The binder covers a largely hydrophobic surface of β-strands and flanking helices on an SDR family NAD(P)-dependent oxidoreductase from Eubacteriales. The target sequence may represent just one domain of this protein, and the binder is an antibody Fv. All structures are models, and every binding outcome is a computed estimate, untested by experiment.

Target: MFPPVHLNEKKLRSKLQEKTILITGASFGIGEKLTYLLADMKIHLILVARTEEKLLTMKREIEKKVAKVSVFQADLRNSEEIKELLKR

Starting binder: VH: QVQLVQSGAEVKKPGSSVKVSCKASGGTFSNSIISWVRQAPGQGLEWMGGILLILGLKNYAQKFQGRVTITADESTSTAYMELSSLRSEDTAVYYCARREVEVLGFIIIPRKDSMIWGQGTTVTVSS VL: QSALTQPASVSASPGQSITISCTGTSSDIGYSFPLSWYQQHPGKAPKLLIFDVSKRASGVSHRFSGSKSGNTASLTISGLQAEDEADYYCSSDQQLGEYVFGTGTKVTVL

Computed backbone of the complex, before any changes:
């Protein structure tokens, strides 16, 4: 598990501020950690994962802060391939 | 620059189906959200559904759920929208529209300044 | 399904300014949802004018400007010209490729 947020947080926030973004694998791992890191931003987060119940819990928590959250339940087997691409 | 070219006009009978194609040329097809929007004569724009191609994720407007099917063929860079059980109220111009996405691993960022539209496909439903 | 409410028509003389309102709920026009404006001439596909509330698309005249206050977005056309006669739609991006369109406004140049 790498902590990409610490290294590039300021630049990532600047790039994503006021955007709509989709985060795959949002209910676990790096996707989950990133999602909570962005919760205090003016941003629309579309959270995609297999586990709808977890995503709805995350939505409820995050919308107490600043961000707007939409939940999209989906099978993300191709998203695993995207995560592997990132490790390079 | 990507262009979207849609299939030609169709005249259909009530109860039948129509399948409209939308071929992308001059760019990367898979880094797209393809949306389908219709416009009845003298009426406004109505979103029907869309597909995020890289993940194959589909989203349909509730009004059309069960009647609309959106698919794509990456080998031909073509998206399709099929509307079944046609009624006279389905007479409209049907547009496809494309928005580019930036892919940063598990983060996908729609490019809001990149929206382009096909020329439209007129579908007339009459007995 | 909710729609964004726009006036049905607006008219003014050449050289004047007009403002087209687009009103919805906070979930439709909130700060976290992008808002766009499209221009549509008769028989043509819509063309993107404004994205992210106030940013002009490439090649769009500075006579077009967008703003938002509360649940209302506005498109202002200054220095109205004959070519501005068209239908105008606001739209809000909701979820994955989902759009809520405004009811549309016909602009007439007198």
């Amino acid at each position: 598990m790498f902590p990409p947020v610490h290294l590039n947080e300021k630049k990532l926030r600047s790039k994503l501020q006021e955007k709509t973004i989709l985060i795959t694998g949002a209910s676990f791992g790096i996707g989950e950690k990133l999602t909570y890191l962005l919760a205090d931003m003016k941003i629309h987060l579309i959270l995609v994962a297999r586990t709808e119940e977890k995503l709805l819990t995350m939505k409820r928590e995050i919308e107490k802060k600043v961000a707007k959250v939409s939940v999209f339940q989906a099978d993300l087997r191709n998203s695993e391939e995207i995560k592997e691409l990132l490790k390079r | 620059q990507v262009q979207l070219v849609q299939s030609g006009a169709e005249v259909k009978k009530p109860g039948s189906s129509v399948k409209v194609s939308c071929k992308a040329s001059g760019g990367t097809f898979s880094n797209s959200i393809i949306s389908w929007v219709r416009q009845a004569p003298g009426q406004g724009l109505e979103w029907m559904g869309g597909i995020l191609l890289i993940l194959g994720l589909k989203n349909y407007a509730q009004k059309f759920q069960g009647r609309v099917t959106i698919t794509a063929d990456e080998s031909t860079s073509t998206a399709y929208m099929e509307l079944s059980s046609l009624r006279s109220e389905d007479t409209a111009v049907y547009y496809c529209a494309r928005r580019e996405v930036e892919v940063l691993g598990f983060i996908i960022i729609p490019r809001k300044d990149s929206m382009i539209w096909g020329q439209g496909t007129t579908v007339t439903v009459s007995s | 399904q909710s729609a964004l409410t726009q006036p049905a028509s607006v008219s003014a003389s050449p050289g004047q300014s007009i403002t087209i309102s687009c009103t919805g709920t906070s979930s439709d026009i909130g700060y976290s949802f992008p808002l766009s404006w499209y221009q549509q001439h008769p028989g043509k596909a819509p063309k993107l004018l404004i994205f992210d509330v106030s940013k002009r698309a490439s090649g769009v005249s500075h006579r077009f400007s967008g703003s938002k206050s509360g649940n209302t977005a506005s498109l202002t056309i200054s220095g109205l010209q004959a070519e501005d006669e068209a239908d105008y739609y606001c739209s809000s991006d909701q979820q994955l490729g989902e759009y809520v369109f405004g009811t549309g406004t016909k602009v007439t140049v007198l």

Numbering runs sequentially along each chain rather than following an antibody scheme. Heavy- and light-chain residues carry the prefixes H: and L:, and target residues carry none. Each variant is made from, and compared with, the best design so far, called the parent.

At the start, CDR-H3 pairs its backbone with the target's strand at Leu22 and Thr24. CDR-H2 and CDR-L3 meet at Phe72, while CDR-L1 lies against Lys42, His44 and Lys68.

## Variant 1: CDR-H2 and CDR-H3

H:p.Leu52Phe/H:p.Val103Pro is predicted to stabilize the complex. H:Leu52 only grazes Leu22, whereas the larger phenylalanine packs against it. Nearby, H:Leu55 gains Leu22 and Thr24, and H:Ile51 gains Leu86. H:103 makes no steady contact as either residue, though proline may stiffen the loop, so the credit cannot be divided. This variant becomes the parent.

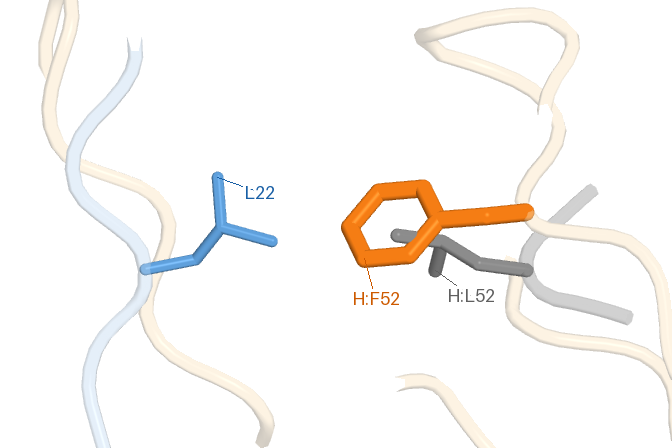
H:p.Leu52Phe beside Leu22, with the old side chain gray, the new one orange and the target blue. Dashes in these pictures mark polar contacts in a single prediction; the text goes by what most predictions agree on, which may be fewer bonds.

## Variant 2: CDR-H3, CDR-L1 and CDR-L3

H:p.Pro110Ile/L:p.Gly30Arg/L:p.Leu96Asn is predicted to destabilize the complex. Isoleucine supplies the backbone NH that proline lacks, and H:110 now packs and hydrogen-bonds with Thr20. L:30 stays out of contact. However, polar L:Asn96 gives up the leucine's packing on Leu22, Ile46 and Phe72, and the binder shifts. Losing that hydrophobic cover plausibly outweighs the gain.

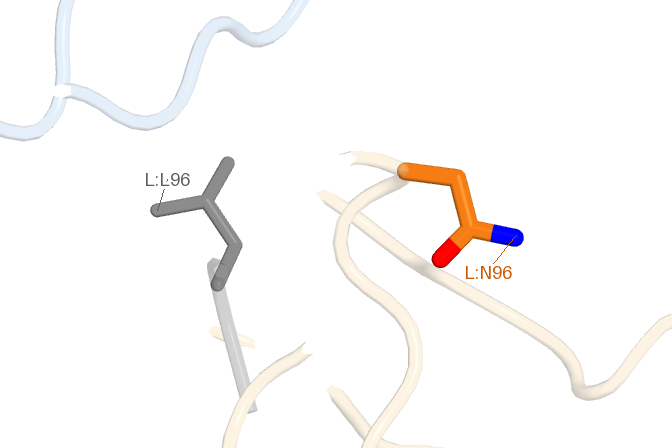
L:p.Leu96Asn, with the old binder laid onto the new pose and no target residue close enough to draw.

## Variant 3: CDR-H1, CDR-H3 and CDR-L3

With H:p.Ser30Arg/H:p.Ile108Val/L:p.Leu96Asn, the prediction is strong destabilization. No reliable binding geometry emerges, so the new contacts are unknown. In the parent, H:Ser30 has no steady partner, but H:Ile108 and L:Leu96 both pack on Leu22. Shortening one and making the other polar may undermine the same patch twice.

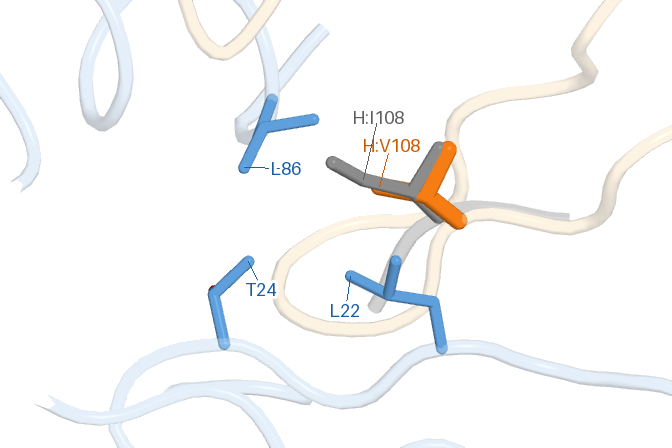
H:p.Ile108Val with Leu22, Thr24 and Leu86.

## Variant 4: CDR-H2, CDR-L1 and CDR-L2

H:p.Lys58Gln/L:p.Tyr31His/L:p.Asp52Lys is predicted to destabilize the complex severely. Again the model cannot place the binder with confidence. The mutations replace a lysine that hydrogen-bonds to the Arg88 backbone and a tyrosine that packs on Lys42, and reverse a charge that has no steady partner. Any of these could contribute.

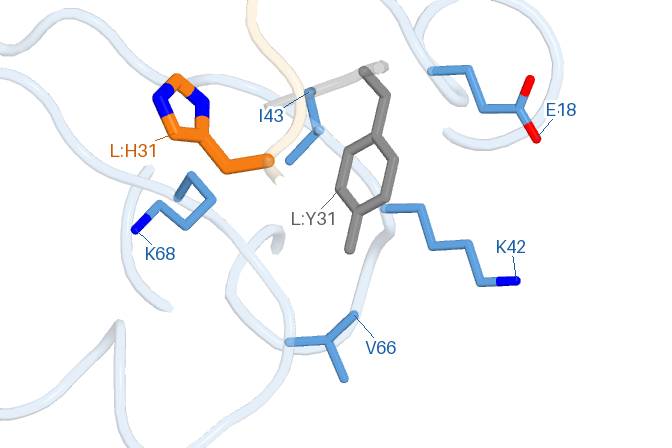
L:p.Tyr31His, laid onto the parent's pose, near Lys42, Val66 and Lys68.

## Variant 5: CDR-H3 and CDR-L1

For H:p.Pro110Ile/L:p.Gly30Arg/L:p.Pro34Gln, the model predicts a more stable complex. H:Ile110 again extends the backbone pairing to Thr20, and L:Arg30 again finds no partner. Where L:Pro34 only brushes Thr20 and His44, the glutamine's amide hydrogen-bonds to both. The first two mutations also appear in variant 2, so the different outcome reflects keeping L:Leu96, adding L:Gln34, or both. All three are carried forward in the new parent.

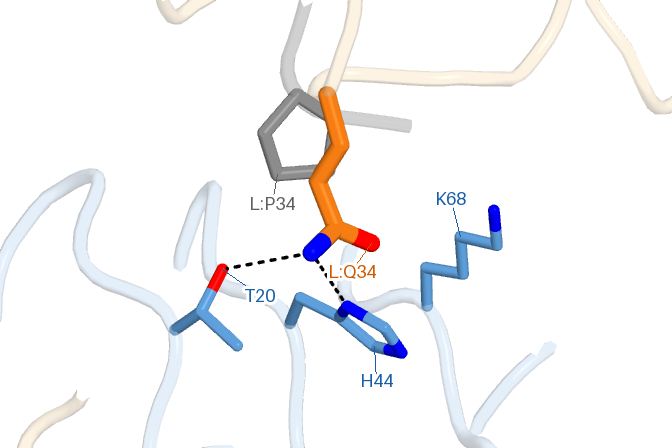
L:p.Pro34Gln with Thr20, His44 and Lys68.

## Variant 6: CDR-H2 and CDR-H3

H:p.Leu55Val/H:p.Leu104Arg/H:p.Phe106Leu leaves predicted stability essentially unchanged. H:Val55 keeps Leu22 but loses Thr24, and H:Arg104 loses contact with the like-charged Lys15. H:Leu106 gives up packing on Ile23, Gly31 and Leu34, retaining Ile30 and the backbone bonds to Thr24. Those bonds may matter more than the ring. The parent is retained.

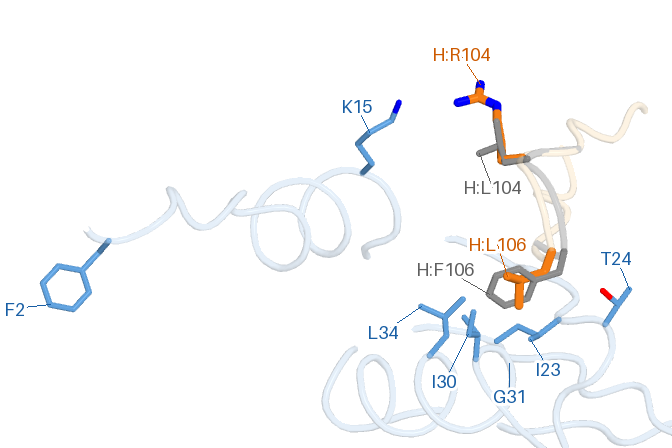
H:p.Phe106Leu and H:p.Leu104Arg with Lys15, Thr24, Ile30 and Leu34.

## Variant 7: CDR-H3, CDR-L1 and CDR-L2

Destabilization is predicted for H:p.Ile109Phe/L:p.Phe33Met/L:p.Asp52Ser. H:Phe109 keeps Leu16 and Ile21, and L:Met33 adds His44 to Lys42 and Ile43. L:Ser52 loses a marginal contact with Glu18, and the neighboring L:Gln34 loses its hydrogen bond to His44. With so much packing preserved, the contacts offer no clear explanation.

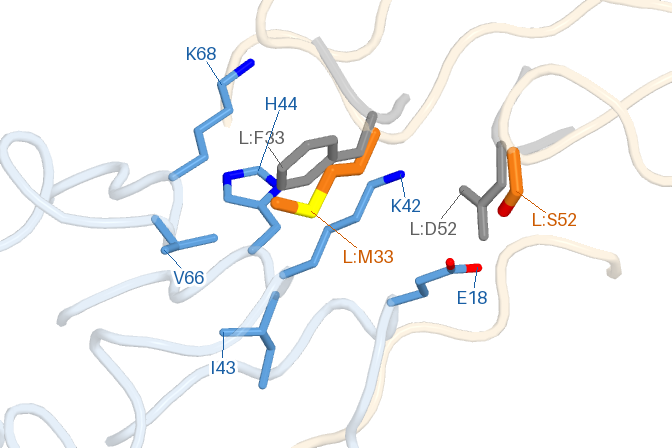
L:p.Phe33Met and L:p.Asp52Ser with Glu18, Lys42, Ile43 and His44.

## Variant 8: CDR-H2, CDR-L1 and CDR-L2

H:p.Ile51Leu/L:p.Gln34Tyr/L:p.Asp52His is expected to destabilize the complex greatly. Although leucine is an isomer of isoleucine, H:Leu51 no longer packs on Leu86, and H:Lys58 loses its bonds to the Leu85 and Arg88 backbone. L:Tyr34 holds His44 but releases Thr20, while L:His52 only skims Glu18 and Thr20. Losses on both chains probably add up.

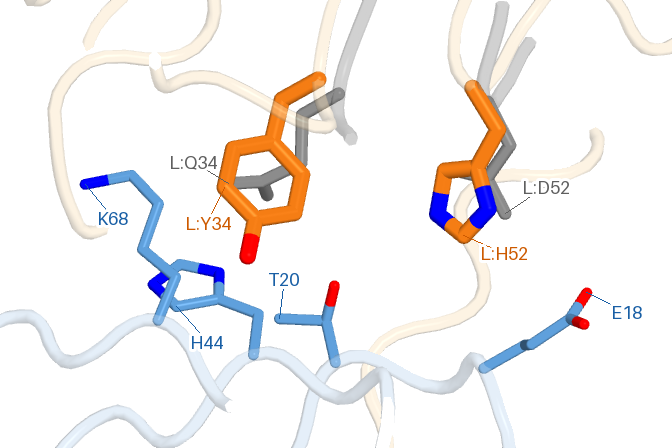
L:p.Gln34Tyr and L:p.Asp52His with Glu18, Thr20 and His44.

## Variant 9: CDR-H2 and CDR-L3

The pair H:p.Gly56Tyr/L:p.Gln94Thr is predicted to lower stability. L:94 grazes Ser70 before and after. H:Gly56 lies close to Ile82, Leu85 and Leu86 of the C-terminal helix, yet tyrosine makes no steady contact, and H:Ile51 and H:Lys58 lose their hold on that region. The ring may not fit, or the loop may need glycine's backbone freedom.

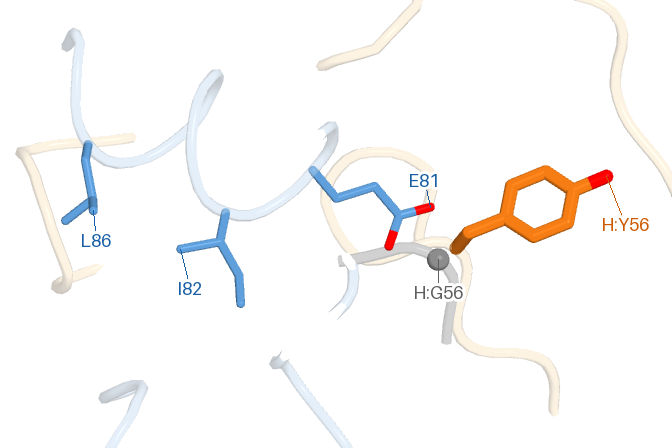
H:p.Gly56Tyr with Glu81, Ile82 and Leu86.

## Variant 10: CDR-H3 and CDR-L3

A large predicted loss of stability follows H:p.Phe106Tyr/L:p.Asp93Glu. H:Tyr106 keeps Ile30 and Leu34 but loses Ile23, Gly31 and one hydrogen bond to Thr24. L:Glu93 loses a faint contact with Lys68. The binder shifts, and several CDR-H2 contacts disappear. A hydroxyl on a rigid ring may be hard to accommodate here, although the light-chain mutation could also be responsible.

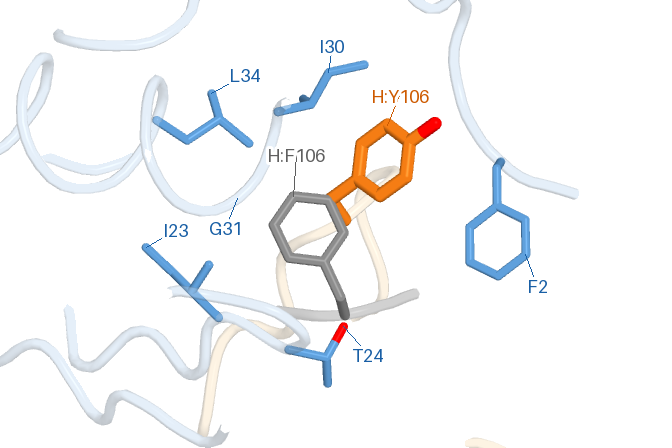
H:p.Phe106Tyr with Ile23, Thr24, Ile30, Gly31 and Leu34.

## Variant 11: CDR-H2 and CDR-L1

H:p.Leu57Val/L:p.Ser32Val makes the modelled complex less stable. H:Leu57 spans Phe72 and Ala74, whereas the shorter valine reaches only Phe72. H:Leu55 also loses Thr24, and H:Lys58 loses Leu85. Because L:32 remains at the fringe of Lys68, a loosened CDR-H2 is the likelier cause.

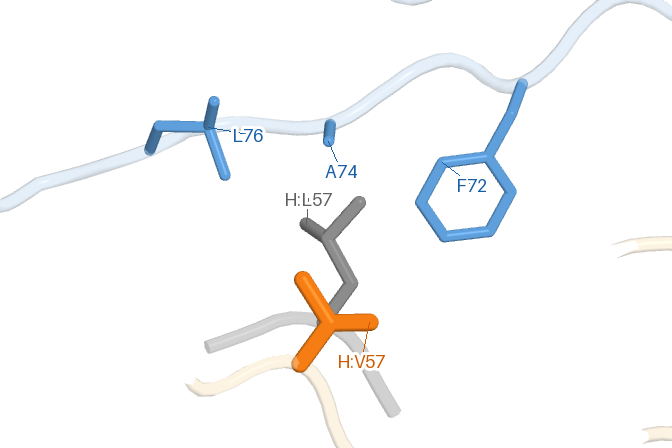
H:p.Leu57Val with Phe72, Ala74 and Leu76.

## Variant 12: CDR-H2 and CDR-L1

H:p.Leu53Ser/L:p.Phe33Ile is predicted to destabilize the complex. Small, polar H:Ser53 abandons Leu86, and H:Ile51 and H:Lys58 also detach from the target's C-terminal end. L:Ile33 keeps Ile43 and trades Lys42 for Glu18 and His44. New CDR-H3 packing on Leu85 apparently does not compensate.

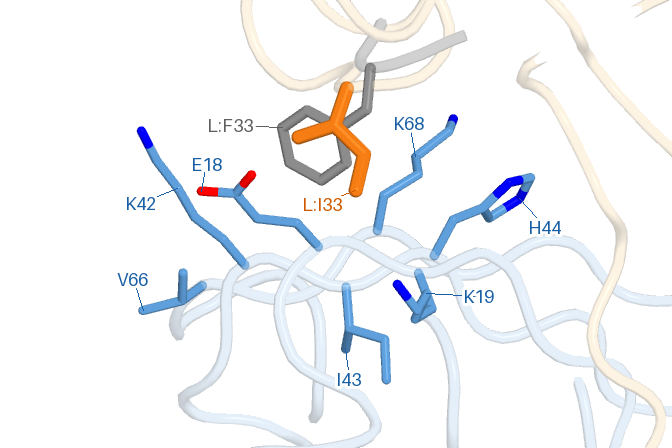
L:p.Phe33Ile with Glu18, Lys42, Ile43 and His44.

## Variant 13: CDR-H2, CDR-H3 and CDR-L2

Predicted stability falls sharply with H:p.Leu57Ala/H:p.Ile109Leu/L:p.Lys55Asn. H:Ala57 keeps Phe72 but loses Ala74. H:Leu109 leaves the hydrophobic Leu16 and Ile21 for Lys19, and neutral L:Asn55 cannot maintain the lysine's salt bridge with Glu18. Each mutation removes an interaction, so none can be singled out.

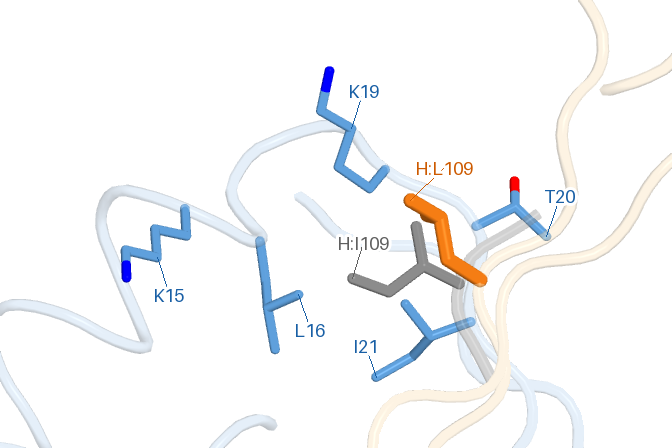
H:p.Ile109Leu with Leu16, Lys19 and Ile21.

## Variant 14: CDR-H2 and CDR-H3

H:p.Gly56Phe/H:p.Leu104Asp is expected to destabilize the complex. H:Asp104 replaces packing on Lys15 with a salt bridge, a seemingly good match. H:Phe56, however, loses glycine's light contact with the helix, and H:Ile51 and H:Lys58 let go as in variant 9. The repeated pattern suggests that a ring at H:56 is the problem.

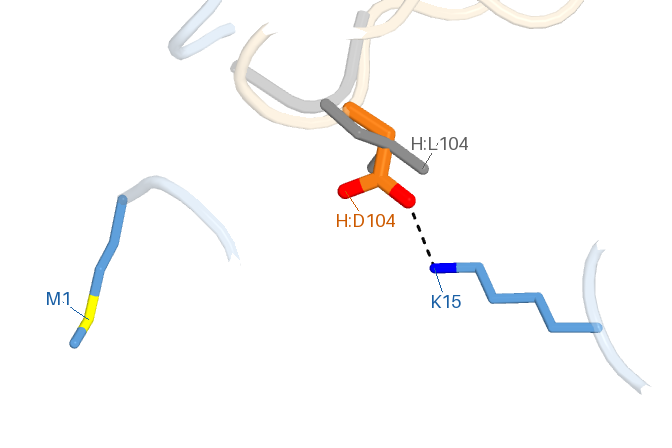
H:p.Leu104Asp with Met1 and Lys15.

## Variant 15: CDR-H2 and CDR-H3

For H:p.Leu57Pro/H:p.Gly105Glu, the predicted destabilization is large. H:Pro57 still packs on Phe72 and Ala74, and H:Glu105 brushes Leu86 where glycine had no steady contact. The binder moves, gaining bonds to Arg77 but losing the H:Ile51 and H:Lys58 contacts. Adding a proline and removing a glycine both restrict the backbone, which may distort the loops.

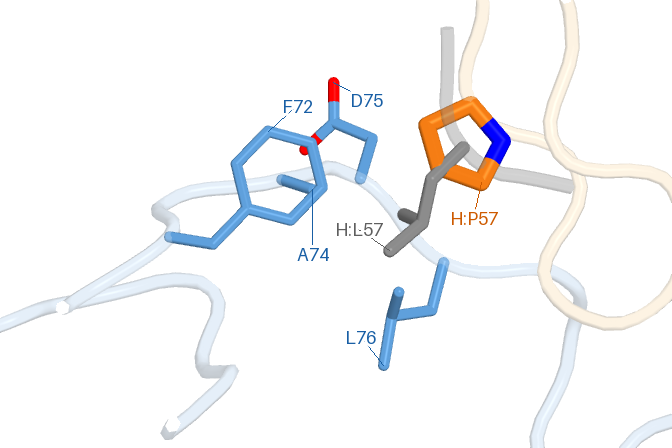
H:p.Leu57Pro with Phe72, Ala74 and Leu76.

## Variant 16: CDR-H2 and CDR-H3

H:p.Phe52Tyr/H:p.Ile108Phe has no appreciable effect on predicted stability. H:Tyr52 still packs on Leu22. H:Phe108 preserves both packing and backbone pairing there and adds Thr24, while L:Leu96 loses Leu22. This patch seems to accept larger side chains without rewarding them, and the parent stays.

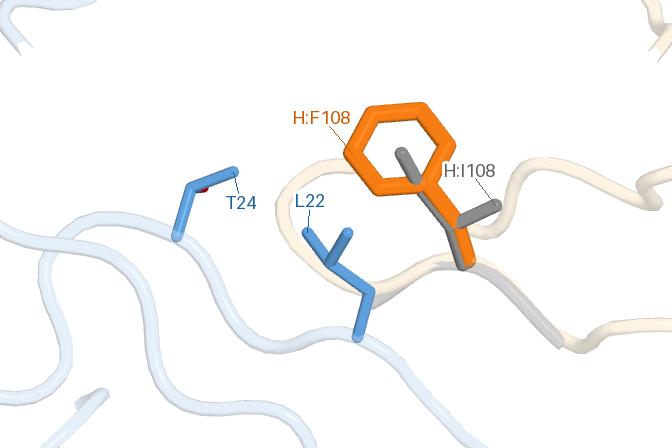
H:p.Ile108Phe with Leu22 and Thr24.

## Variant 17: CDR-H3 and CDR-L1

H:p.Phe106Gln/L:p.Ile29Phe is predicted to stabilize the complex. H:Gln106 gives up packing on Ile23, Ile30, Gly31 and Leu34, but keeps its backbone bonds to Thr24 and adds one from its side chain to the Thr24 backbone. A flexible amide may suit an exposed strand edge.

L:29 has no steady contact either way, yet the contacts of its loop change. L:Tyr31 gains Glu63 and Lys68, L:Phe33 trades Lys42 for His44, and L:Gln34 loses its hydrogen bonds. Either mutation could drive the improvement, and both pass into the new parent.

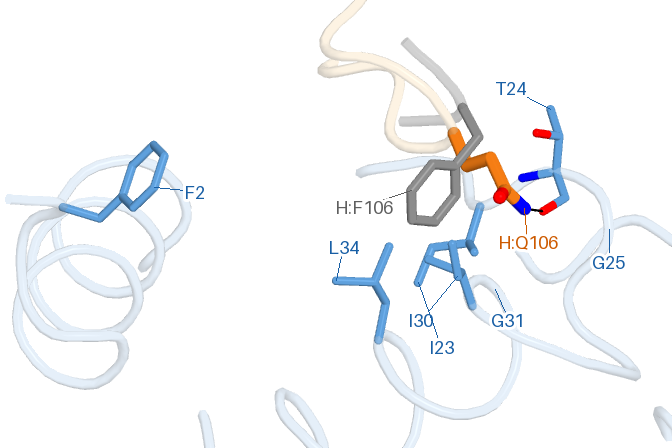
H:p.Phe106Gln with Ile23, Thr24, Ile30 and Leu34.

## Variant 18: CDR-H2, CDR-H3 and CDR-L3

With H:p.Leu55Ile/H:p.Leu104Phe/L:p.Leu96Pro, predicted stability is about the same. H:Ile55 adds Val48 and Phe72 to Leu22 and Leu76. H:Phe104 leaves Lys15, and the H:Glu102 salt bridge to that lysine is lost too. L:Pro96, still nonpolar, keeps Phe72 and exchanges Leu22 for Ile46. Gains and losses appear to cancel, and the parent is kept.

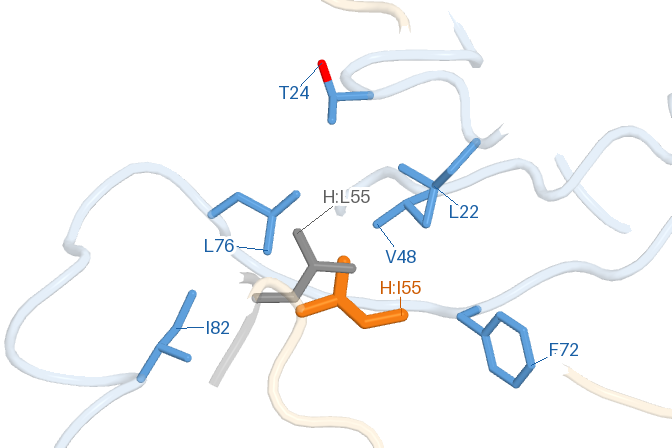
H:p.Leu55Ile with Leu22, Val48, Phe72 and Leu76.

## The resulting design

The best design is variant 17, which accumulates the mutations of variants 1, 5 and 17. Its interface is modelled with confidence, and its complex is predicted to be far more stable than the starting one.

Final binder: VH: QVQLVQSGAEVKKPGSSVKVSCKASGGTFSNSIISWVRQAPGQGLEWMGGIFLILGLKNYAQKFQGRVTITADESTSTAYMELSSLRSEDTAVYYCARREVEPLGQIIIIRKDSMIWGQGTTVTVSS VL: QSALTQPASVSASPGQSITISCTGTSSDFRYSFQLSWYQQHPGKAPKLLIFDVSKRASGVSHRFSGSKSGNTASLTISGLQAEDEADYYCSSDQQLGEYVFGTGTKVTVL

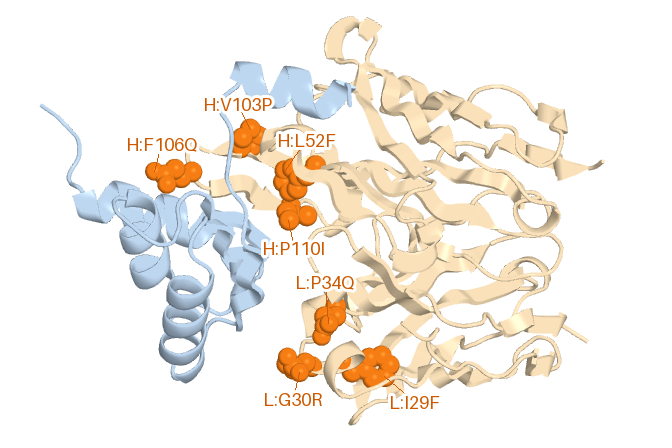
The final complex, with the target pale blue, the binder pale orange and side chains that differ from the start as orange spheres.

The predictions favor a CDR-H3 that pairs with the target's strand at Thr20, Leu22 and Thr24, through H:110, H:108 and H:106. Isoleucine is preferred to proline at H:110 in the best design, and glutamine at H:106 can bond to the strand without an aromatic ring. Isoleucines at H:107 and H:109 cover Leu16 and Ile21.

Around this strand, the models favor substantial nonpolar side chains: H:Phe52, H:Leu55, H:Ile108 and L:Leu96 on Leu22, H:Leu57 and L:Leu96 on Phe72, and H:Ile51 and H:Leu53 on Leu86. Polar groups serve at the rim, where H:Lys58 bonds to the Leu85 and Arg88 backbone, H:Glu102 pairs with Lys15, and L:Tyr31 bonds to Lys59 and Glu63.

Because mutations are tested in groups, the cautions are inferences. The predictions most consistently disfavor a ring in place of H:Gly56, a smaller residue at H:57, asparagine at L:96 and replacement of L:Asp52, whose role the contacts leave unexplained. Single variants also caution against serine at H:53 and tyrosine at H:106. Above all, the models favor keeping CDR-H2 seated against the C-terminal helix, a hold that many of the destabilizing variants lose.